The target is a bacterial bAvd-like domain-containing protein, and the sequence used here may represent just one domain of it. Its binding site is a largely helical surface where tyrosines and aliphatic side chains lie among lysines and arginines.

Target sequence: MALYYDLPVYRDTYALVLMLFKFTKEFPKEFKYSLAENMRRDALVLVRAIYRANKAENKQRELEDFMDGFELLKLEIRLCVDMKLLPMRKQAQLSALMGRIGRQVTGWKKANR

Starting binder sequence: DKEEEEKVLDKKKDQLDDMVEEFGEKLETGELKTDEKYDKEFKKIEDRMAELQAEIDEFLAKQ

The minibinder has 63 residues, forming two helices joined by a loop. Its first helix runs from target Tyr33 past Phe21 to Tyr10, and its second returns from target Tyr51 across Leu44 to Tyr33. Each mutant is compared with the current lead, initially the starting design. All structures and effects on binding are computed estimates that have not been tested by experiment.

## Mutant 1

Y38F+D39E is predicted to impair binding severely. In the second helix, binder Phe38 still lies against target Tyr4, Tyr10 and Tyr51 but lacks the hydroxyl that bonded to Tyr10. Binder residue 39 trades a salt bridge with target Arg48 for contact with Tyr51. Either loss could matter in this setting, and the pair is discarded.

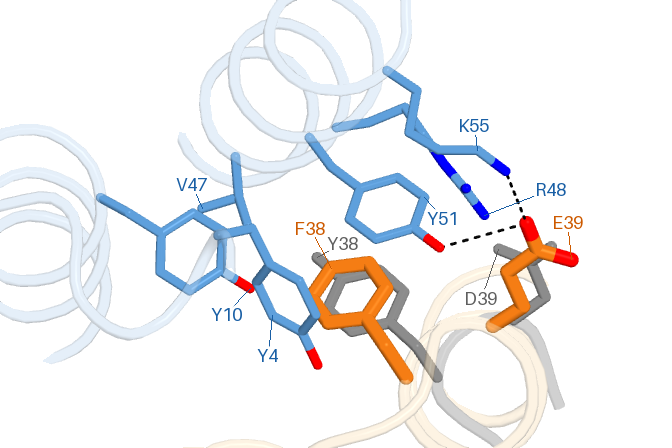
Y38F+D39E near target Tyr10, Arg48 and Tyr51, with old side chains in gray, new ones in orange and target residues in blue. These views use one predicted model apiece and draw its polar contacts as dashes; the text goes by what most predictions agree on, which may be fewer bonds.

## Mutant 2

D17S+F23L+F42V is expected to reduce affinity sharply. In the current lead, Asp17 pairs with target Lys25 and Arg40, Phe23 meets target Tyr14, and Phe42 covers target Leu44, Val47 and Arg48. The mutant cannot be placed reliably, so the cost of removing charge and aromatic bulk is only an inference.

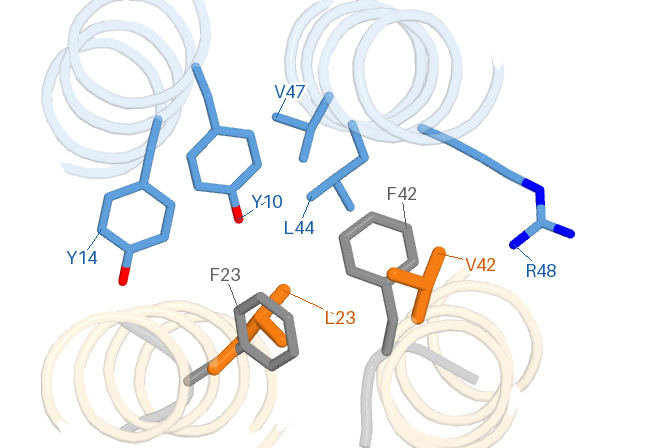
F42V and F23L with target Tyr14, Leu44, Val47 and Arg48.

## Mutant 3

K13D+D35Q+E46Q is predicted to impair binding greatly. Binder Lys13, Asp35 and Glu46 originally form salt bridges with target Glu37, Lys55 and Arg48, respectively. No dependable complex emerges, perhaps because reversing the first charge and neutralizing the others disrupts this pairing.

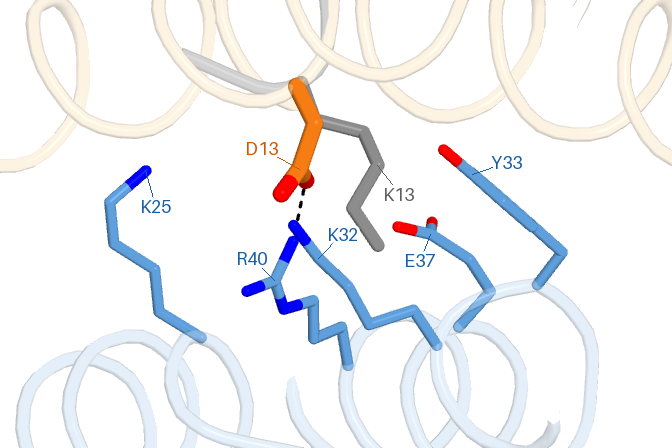
K13D beside target Lys32, Tyr33, Glu37 and Arg40.

## Mutant 4

With E28T+F42M, affinity is expected to be much reduced. Binder Met42 only grazes target Val47, whereas phenylalanine spanned Leu44, Val47 and Arg48, and binder Thr28 loses a faint contact with target Tyr5. A flexible chain probably covers the nonpolar patch less well than a broad ring.

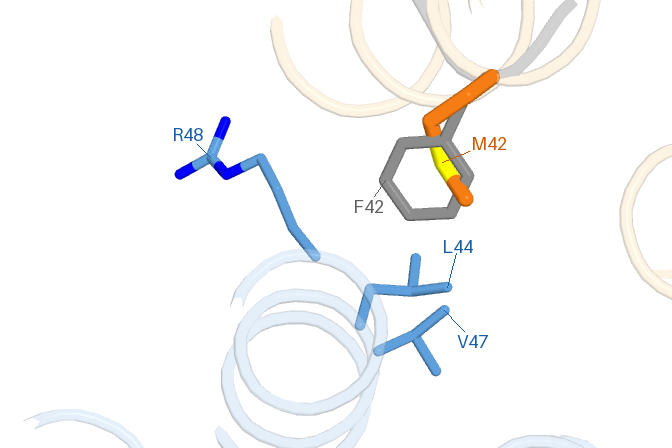
F42M against target Leu44, Val47 and Arg48.

## Mutant 5

L9T+F23Y is predicted to impair binding strongly. In the first helix, binder Leu9 normally rests on target Tyr33, and binder Phe23 on target Tyr14. Both changes bring hydroxyls into these packing contacts, which may be unfavorable, although the mutant's position is uncertain.

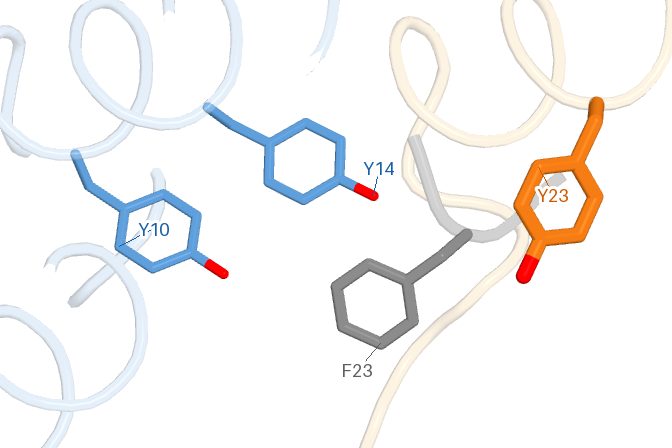
F23Y laid onto the earlier design's pose, near target Tyr10 and Tyr14.

## Mutant 6

L9I+E21K+D35P is expected to reduce affinity substantially, and yields no trustworthy bound structure. Proline cannot reproduce the bonds from binder Asp35 to target Tyr51 and Lys55. The other changes alter the branching beside target Tyr33 and reverse a charge near target Leu18, so the cause is unresolved.

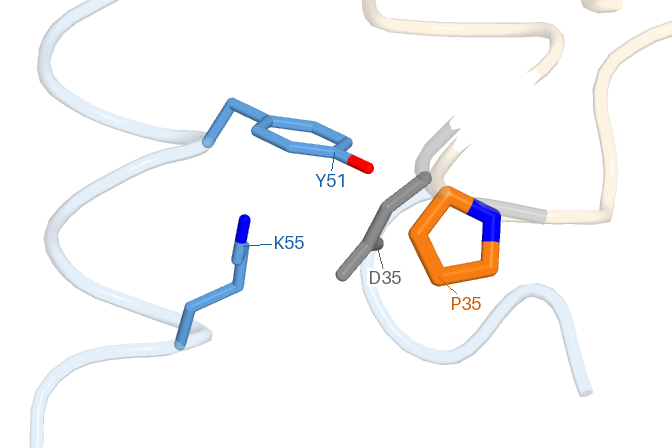
D35P laid onto the earlier design's pose, near target Tyr51 and Lys55.

## Mutant 7

For L27I+E28L+I45V, binding is predicted to be severely impaired. The current lead's Leu27 nestles among target Tyr4, Tyr5, Tyr10 and Tyr14, while its Glu28 and Ile45 make only glancing contacts. Isoleucine branches near the backbone and may fit this cluster poorly, but there is no reliable model to confirm it.

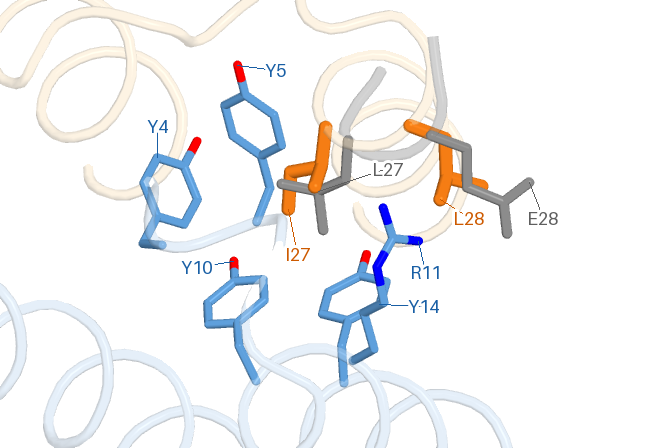
L27I and E28L among target Tyr4, Tyr5, Tyr10, Arg11 and Tyr14.

## Mutant 8

E21I+D35P is expected to reduce affinity greatly, again leaving the binder's placement in doubt. Since binder Glu21 only brushes target Leu18, the likelier cause is the loss of binder Asp35 and its polar links to target Tyr51 and Lys55.

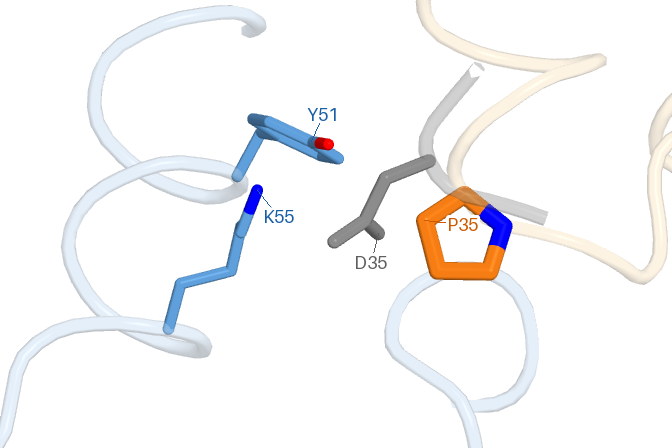
D35P beside target Tyr51 and Lys55.

## Mutant 9

K33F+Q53F+I56Q is predicted to impair binding markedly. Before the changes, binder loop residue Lys33 has no lasting partner, Gln53 hydrogen-bonds to target Arg41, and Ile56 lies against target Tyr33 and Glu37. Swapping polar and nonpolar character at 53 and 56 plausibly mismatches both sites, though the new arrangement is unclear.

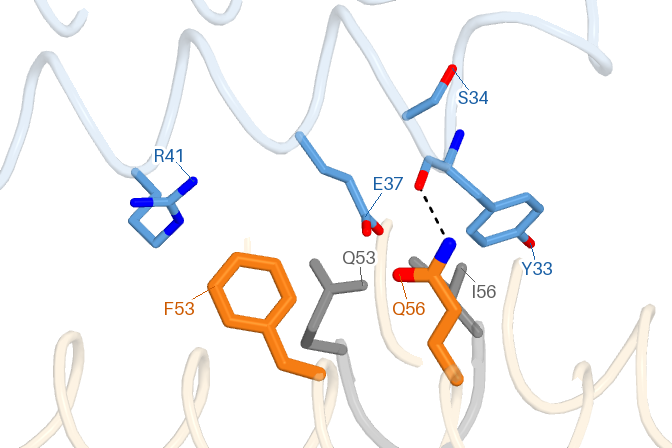
I56Q and Q53F with target Tyr33, Glu37 and Arg41.

## Mutant 10

Affinity is expected to be sharply reduced by K33F+D35G+I56F, for which no convincing complex is found. Glycine removes the binder carboxylate facing target Lys55 and may loosen the second helix, while binder Phe56 may crowd target Tyr33.

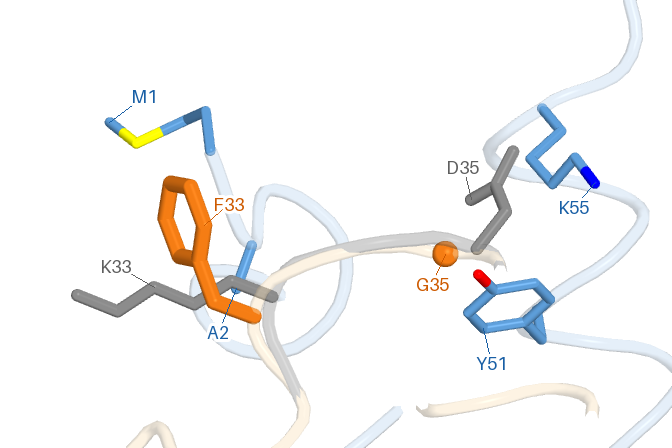
K33F and D35G laid onto the earlier design's pose, with target Met1, Ala2, Tyr51 and Lys55.

## Mutant 11

D35E+Y38F is predicted to impair binding severely. The longer binder Glu35 contacts target Tyr51 but misses Lys55, and binder Phe38 keeps only target Tyr51. Binder Leu16 and Asp39 also lose target Phe21 and Arg48, suggesting that even conservative changes can shift an interface. The starting design remains the current lead.

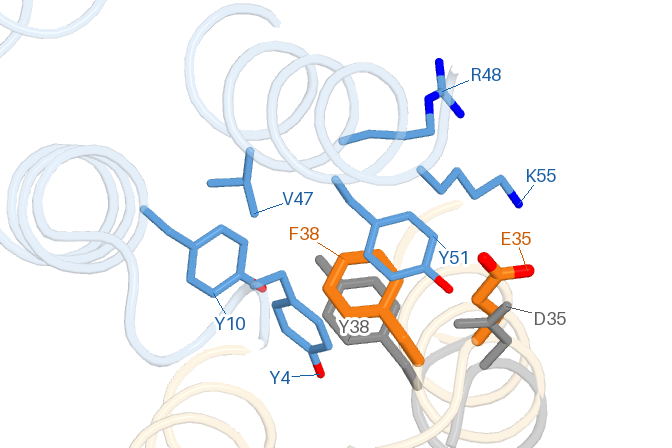
D35E+Y38F near target Tyr4, Tyr10, Tyr51 and Lys55.

## Mutant 12

L27S+F59W is predicted to improve binding and becomes the current lead. Binder Ser27 gives up target Tyr5 and Tyr14 but stays against Tyr4 and Tyr10, hydrogen-bonding to the latter. The larger ring of binder Trp59 keeps target Tyr33 and also reaches Lys29. Further hydrogen bonds link binder Glu6, Gly24 and Glu28 to target Tyr33, Tyr14 and Arg11, respectively. The gain could come from either change or both.

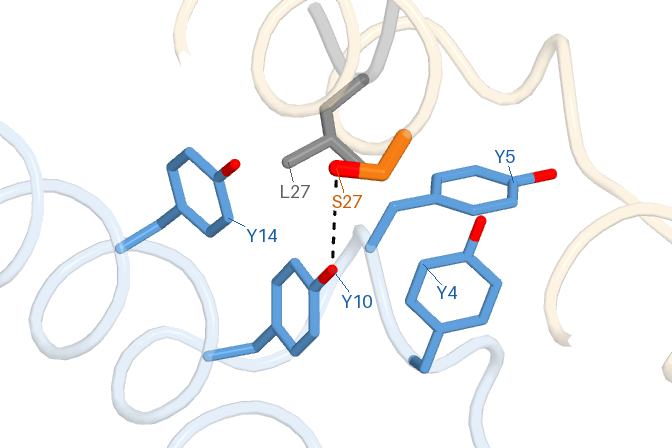
L27S among target Tyr4, Tyr5, Tyr10 and Tyr14.

## Mutant 13

L52V+I56L is expected to reduce affinity and is not kept. Both binder positions lose touch with target Glu37, although Leu56 still meets target Tyr33. Links from binder Asp17 to target Arg40 and binder Gln53 to target Arg41 also disappear, so side-chain shape here may help seat the helices.

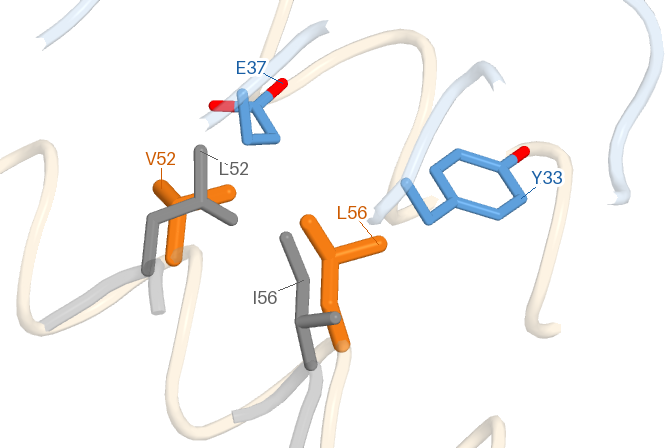
L52V+I56L beside target Tyr33 and Glu37.

## Mutant 14

G30W+Q53D is predicted to impair binding greatly. Tryptophan replaces a binder loop glycine near target Tyr5, and aspartate shortens the side chain that bonded to target Arg41. Loop strain or inadequate reach could be responsible, but the bound geometry is too uncertain to tell.

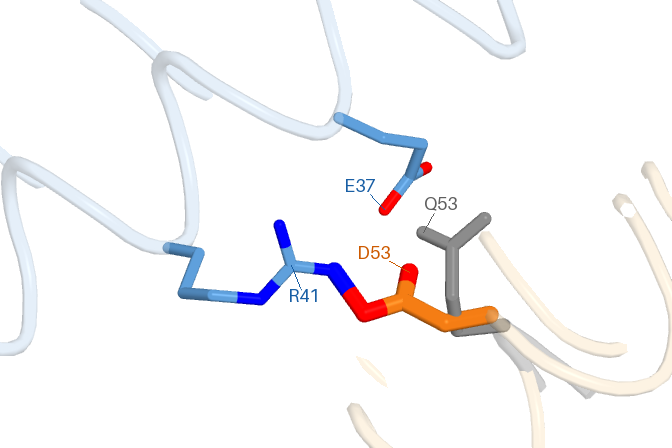
Q53D near target Glu37 and Arg41.

## Mutant 15

V20M+Y38L+Q53D is expected to reduce affinity steeply, with no well-defined binding mode. Methionine may overfill the space binder Val20 occupies against target Tyr14 and Phe21. Binder Leu38 lacks the ring that met target Tyr4, Tyr10 and Tyr51, and binder Asp53 may again fall short of target Arg41.

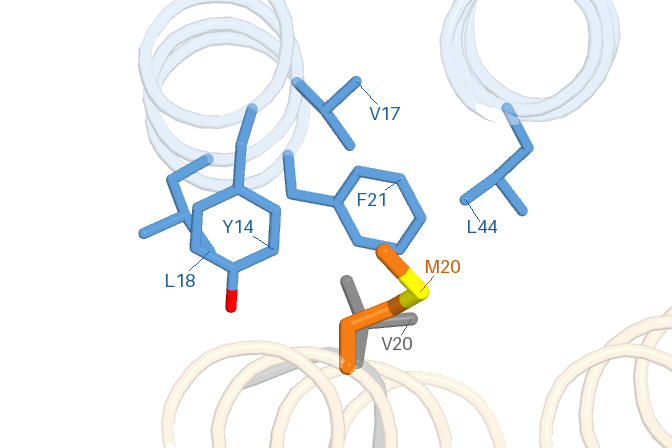
V20M among target Tyr14, Val17, Leu18, Phe21 and Leu44.

## Mutant 16

E28F+Y38F+E46M is expected to enhance affinity, and all three changes join the current lead. Binder residues 28 and 46 surrender salt bridges to target Arg11 and Arg48. Instead, Phe28 lies against target Tyr10, Arg11 and Tyr14, and Met46 against target Arg41 and Leu44. Arginine offers a carbon chain and a flat face as well as a charge, which may explain why nonpolar partners suit it.

Binder Phe38 leaves target Tyr10 for Arg48 while retaining Tyr4 and Tyr51, and binder Thr34 and Asp35 gain backbone hydrogen bonds with target Tyr51. These gains apparently outweigh the lost packing of binder Val20 and Phe23 against target Tyr14 and the broken bridge from binder Asp17 to target Arg40. Y38F also occurs in two rejected mutants, so its own contribution is unknown.

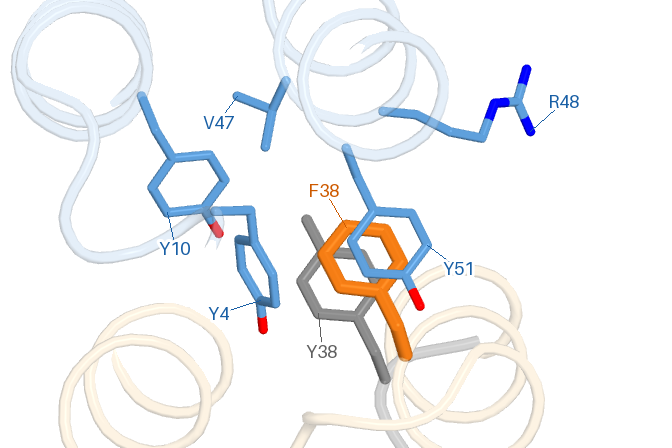
Y38F near target Tyr4, Tyr10, Arg48 and Tyr51.

## Mutant 17

K13H+G24A is predicted to impair binding, leaving the current lead unchanged. Binder His13 hydrogen-bonds to target Glu37 and Arg40 but lacks lysine's salt bridge to Glu37 and its bond to the target Lys32 backbone. Binder Ala24, Val20 and Phe23 gain packing against target Tyr14, while binder Glu6 and Leu16 lose target Tyr33 and Phe21. These mixed contacts do not clearly explain the result.

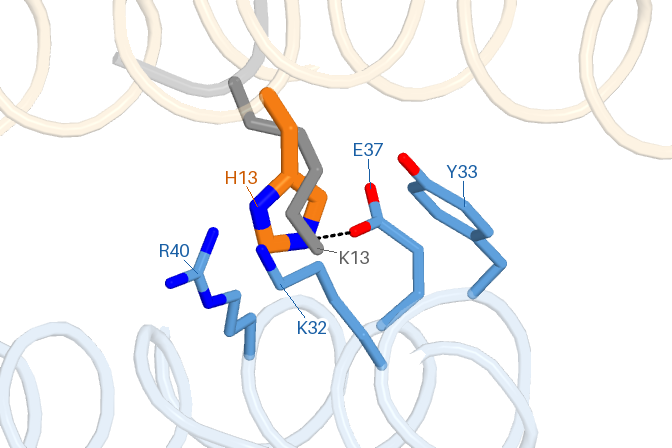
K13H beside target Lys32, Tyr33, Glu37 and Arg40.

## Mutant 18

With K13R+E21I, binding is predicted to improve, and both changes are kept. Binder Arg13 preserves the salt bridge to target Glu37 and bonds to the backbone of target Thr24 and Lys25 in place of Lys32. Binder Ile21, like the glutamate before it, only skims target Tyr14 and Leu18, while binder Leu16 loses target Phe21. Arginine's wider array of hydrogen-bond donors is the likelier benefit, but neither change is tested alone.

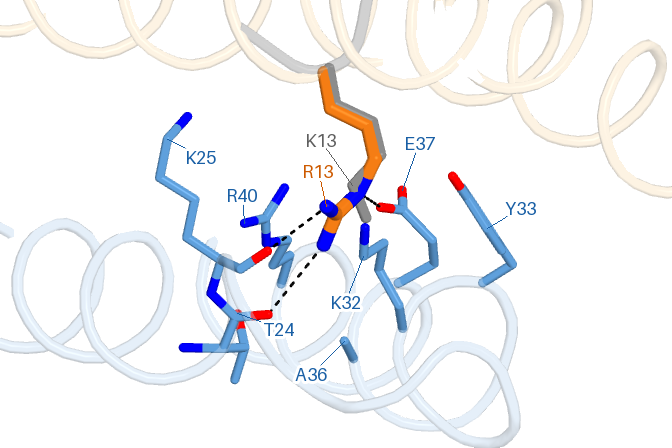
K13R with target Thr24, Lys25, Lys32, Tyr33 and Glu37.

## What the target asks of a binder

Mutant 18 is the best design overall. It carries K13R+E21I+L27S+E28F+Y38F+E46M+F59W, which together are predicted to improve binding greatly over the start, with a confidently modeled interface.

Final sequence: DKEEEEKVLDKKRDQLDDMVIEFGEKSFTGELKTDEKFDKEFKKIMDRMAELQAEIDEWLAKQ

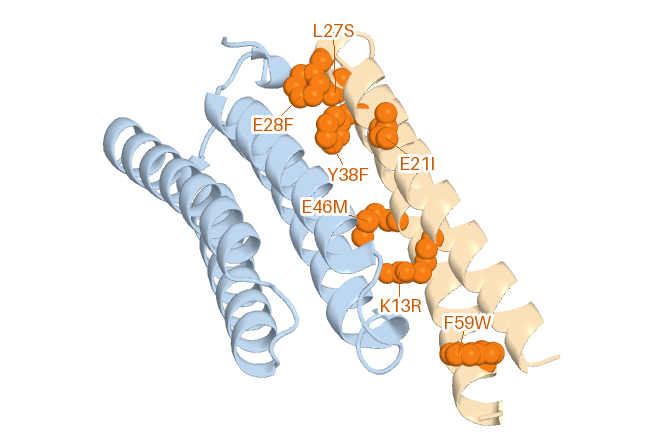
The final complex, with the target in pale blue, the binder in pale orange and side chains that differ from the start as orange spheres.

The predictions favor broad nonpolar coverage. Binder Phe42, Met46 and Met49 gather around target Leu44 and its neighboring arginines, while binder Leu9, Ile56 and Trp59 surround target Tyr33. Toward the other end, the target's tyrosines are served by compact Val20, aromatic rings at 28 and 38, and a small hydrogen-bonding residue at 27 in the binder.

They also favor well-placed charges: binder acids at 6 and 10 for target Lys29 and Lys32, acids at 14 and 17 for target Lys25, aspartate at 35 for target Lys55, and a long cation at 13 for target Glu37.

The predictions argue against replacing binder Asp35, Phe42 or Gln53, reshaping Leu9 or Ile56, or giving up the positive charge at 13. Because every mutant combines changes, these preferences are inferences about the individual positions.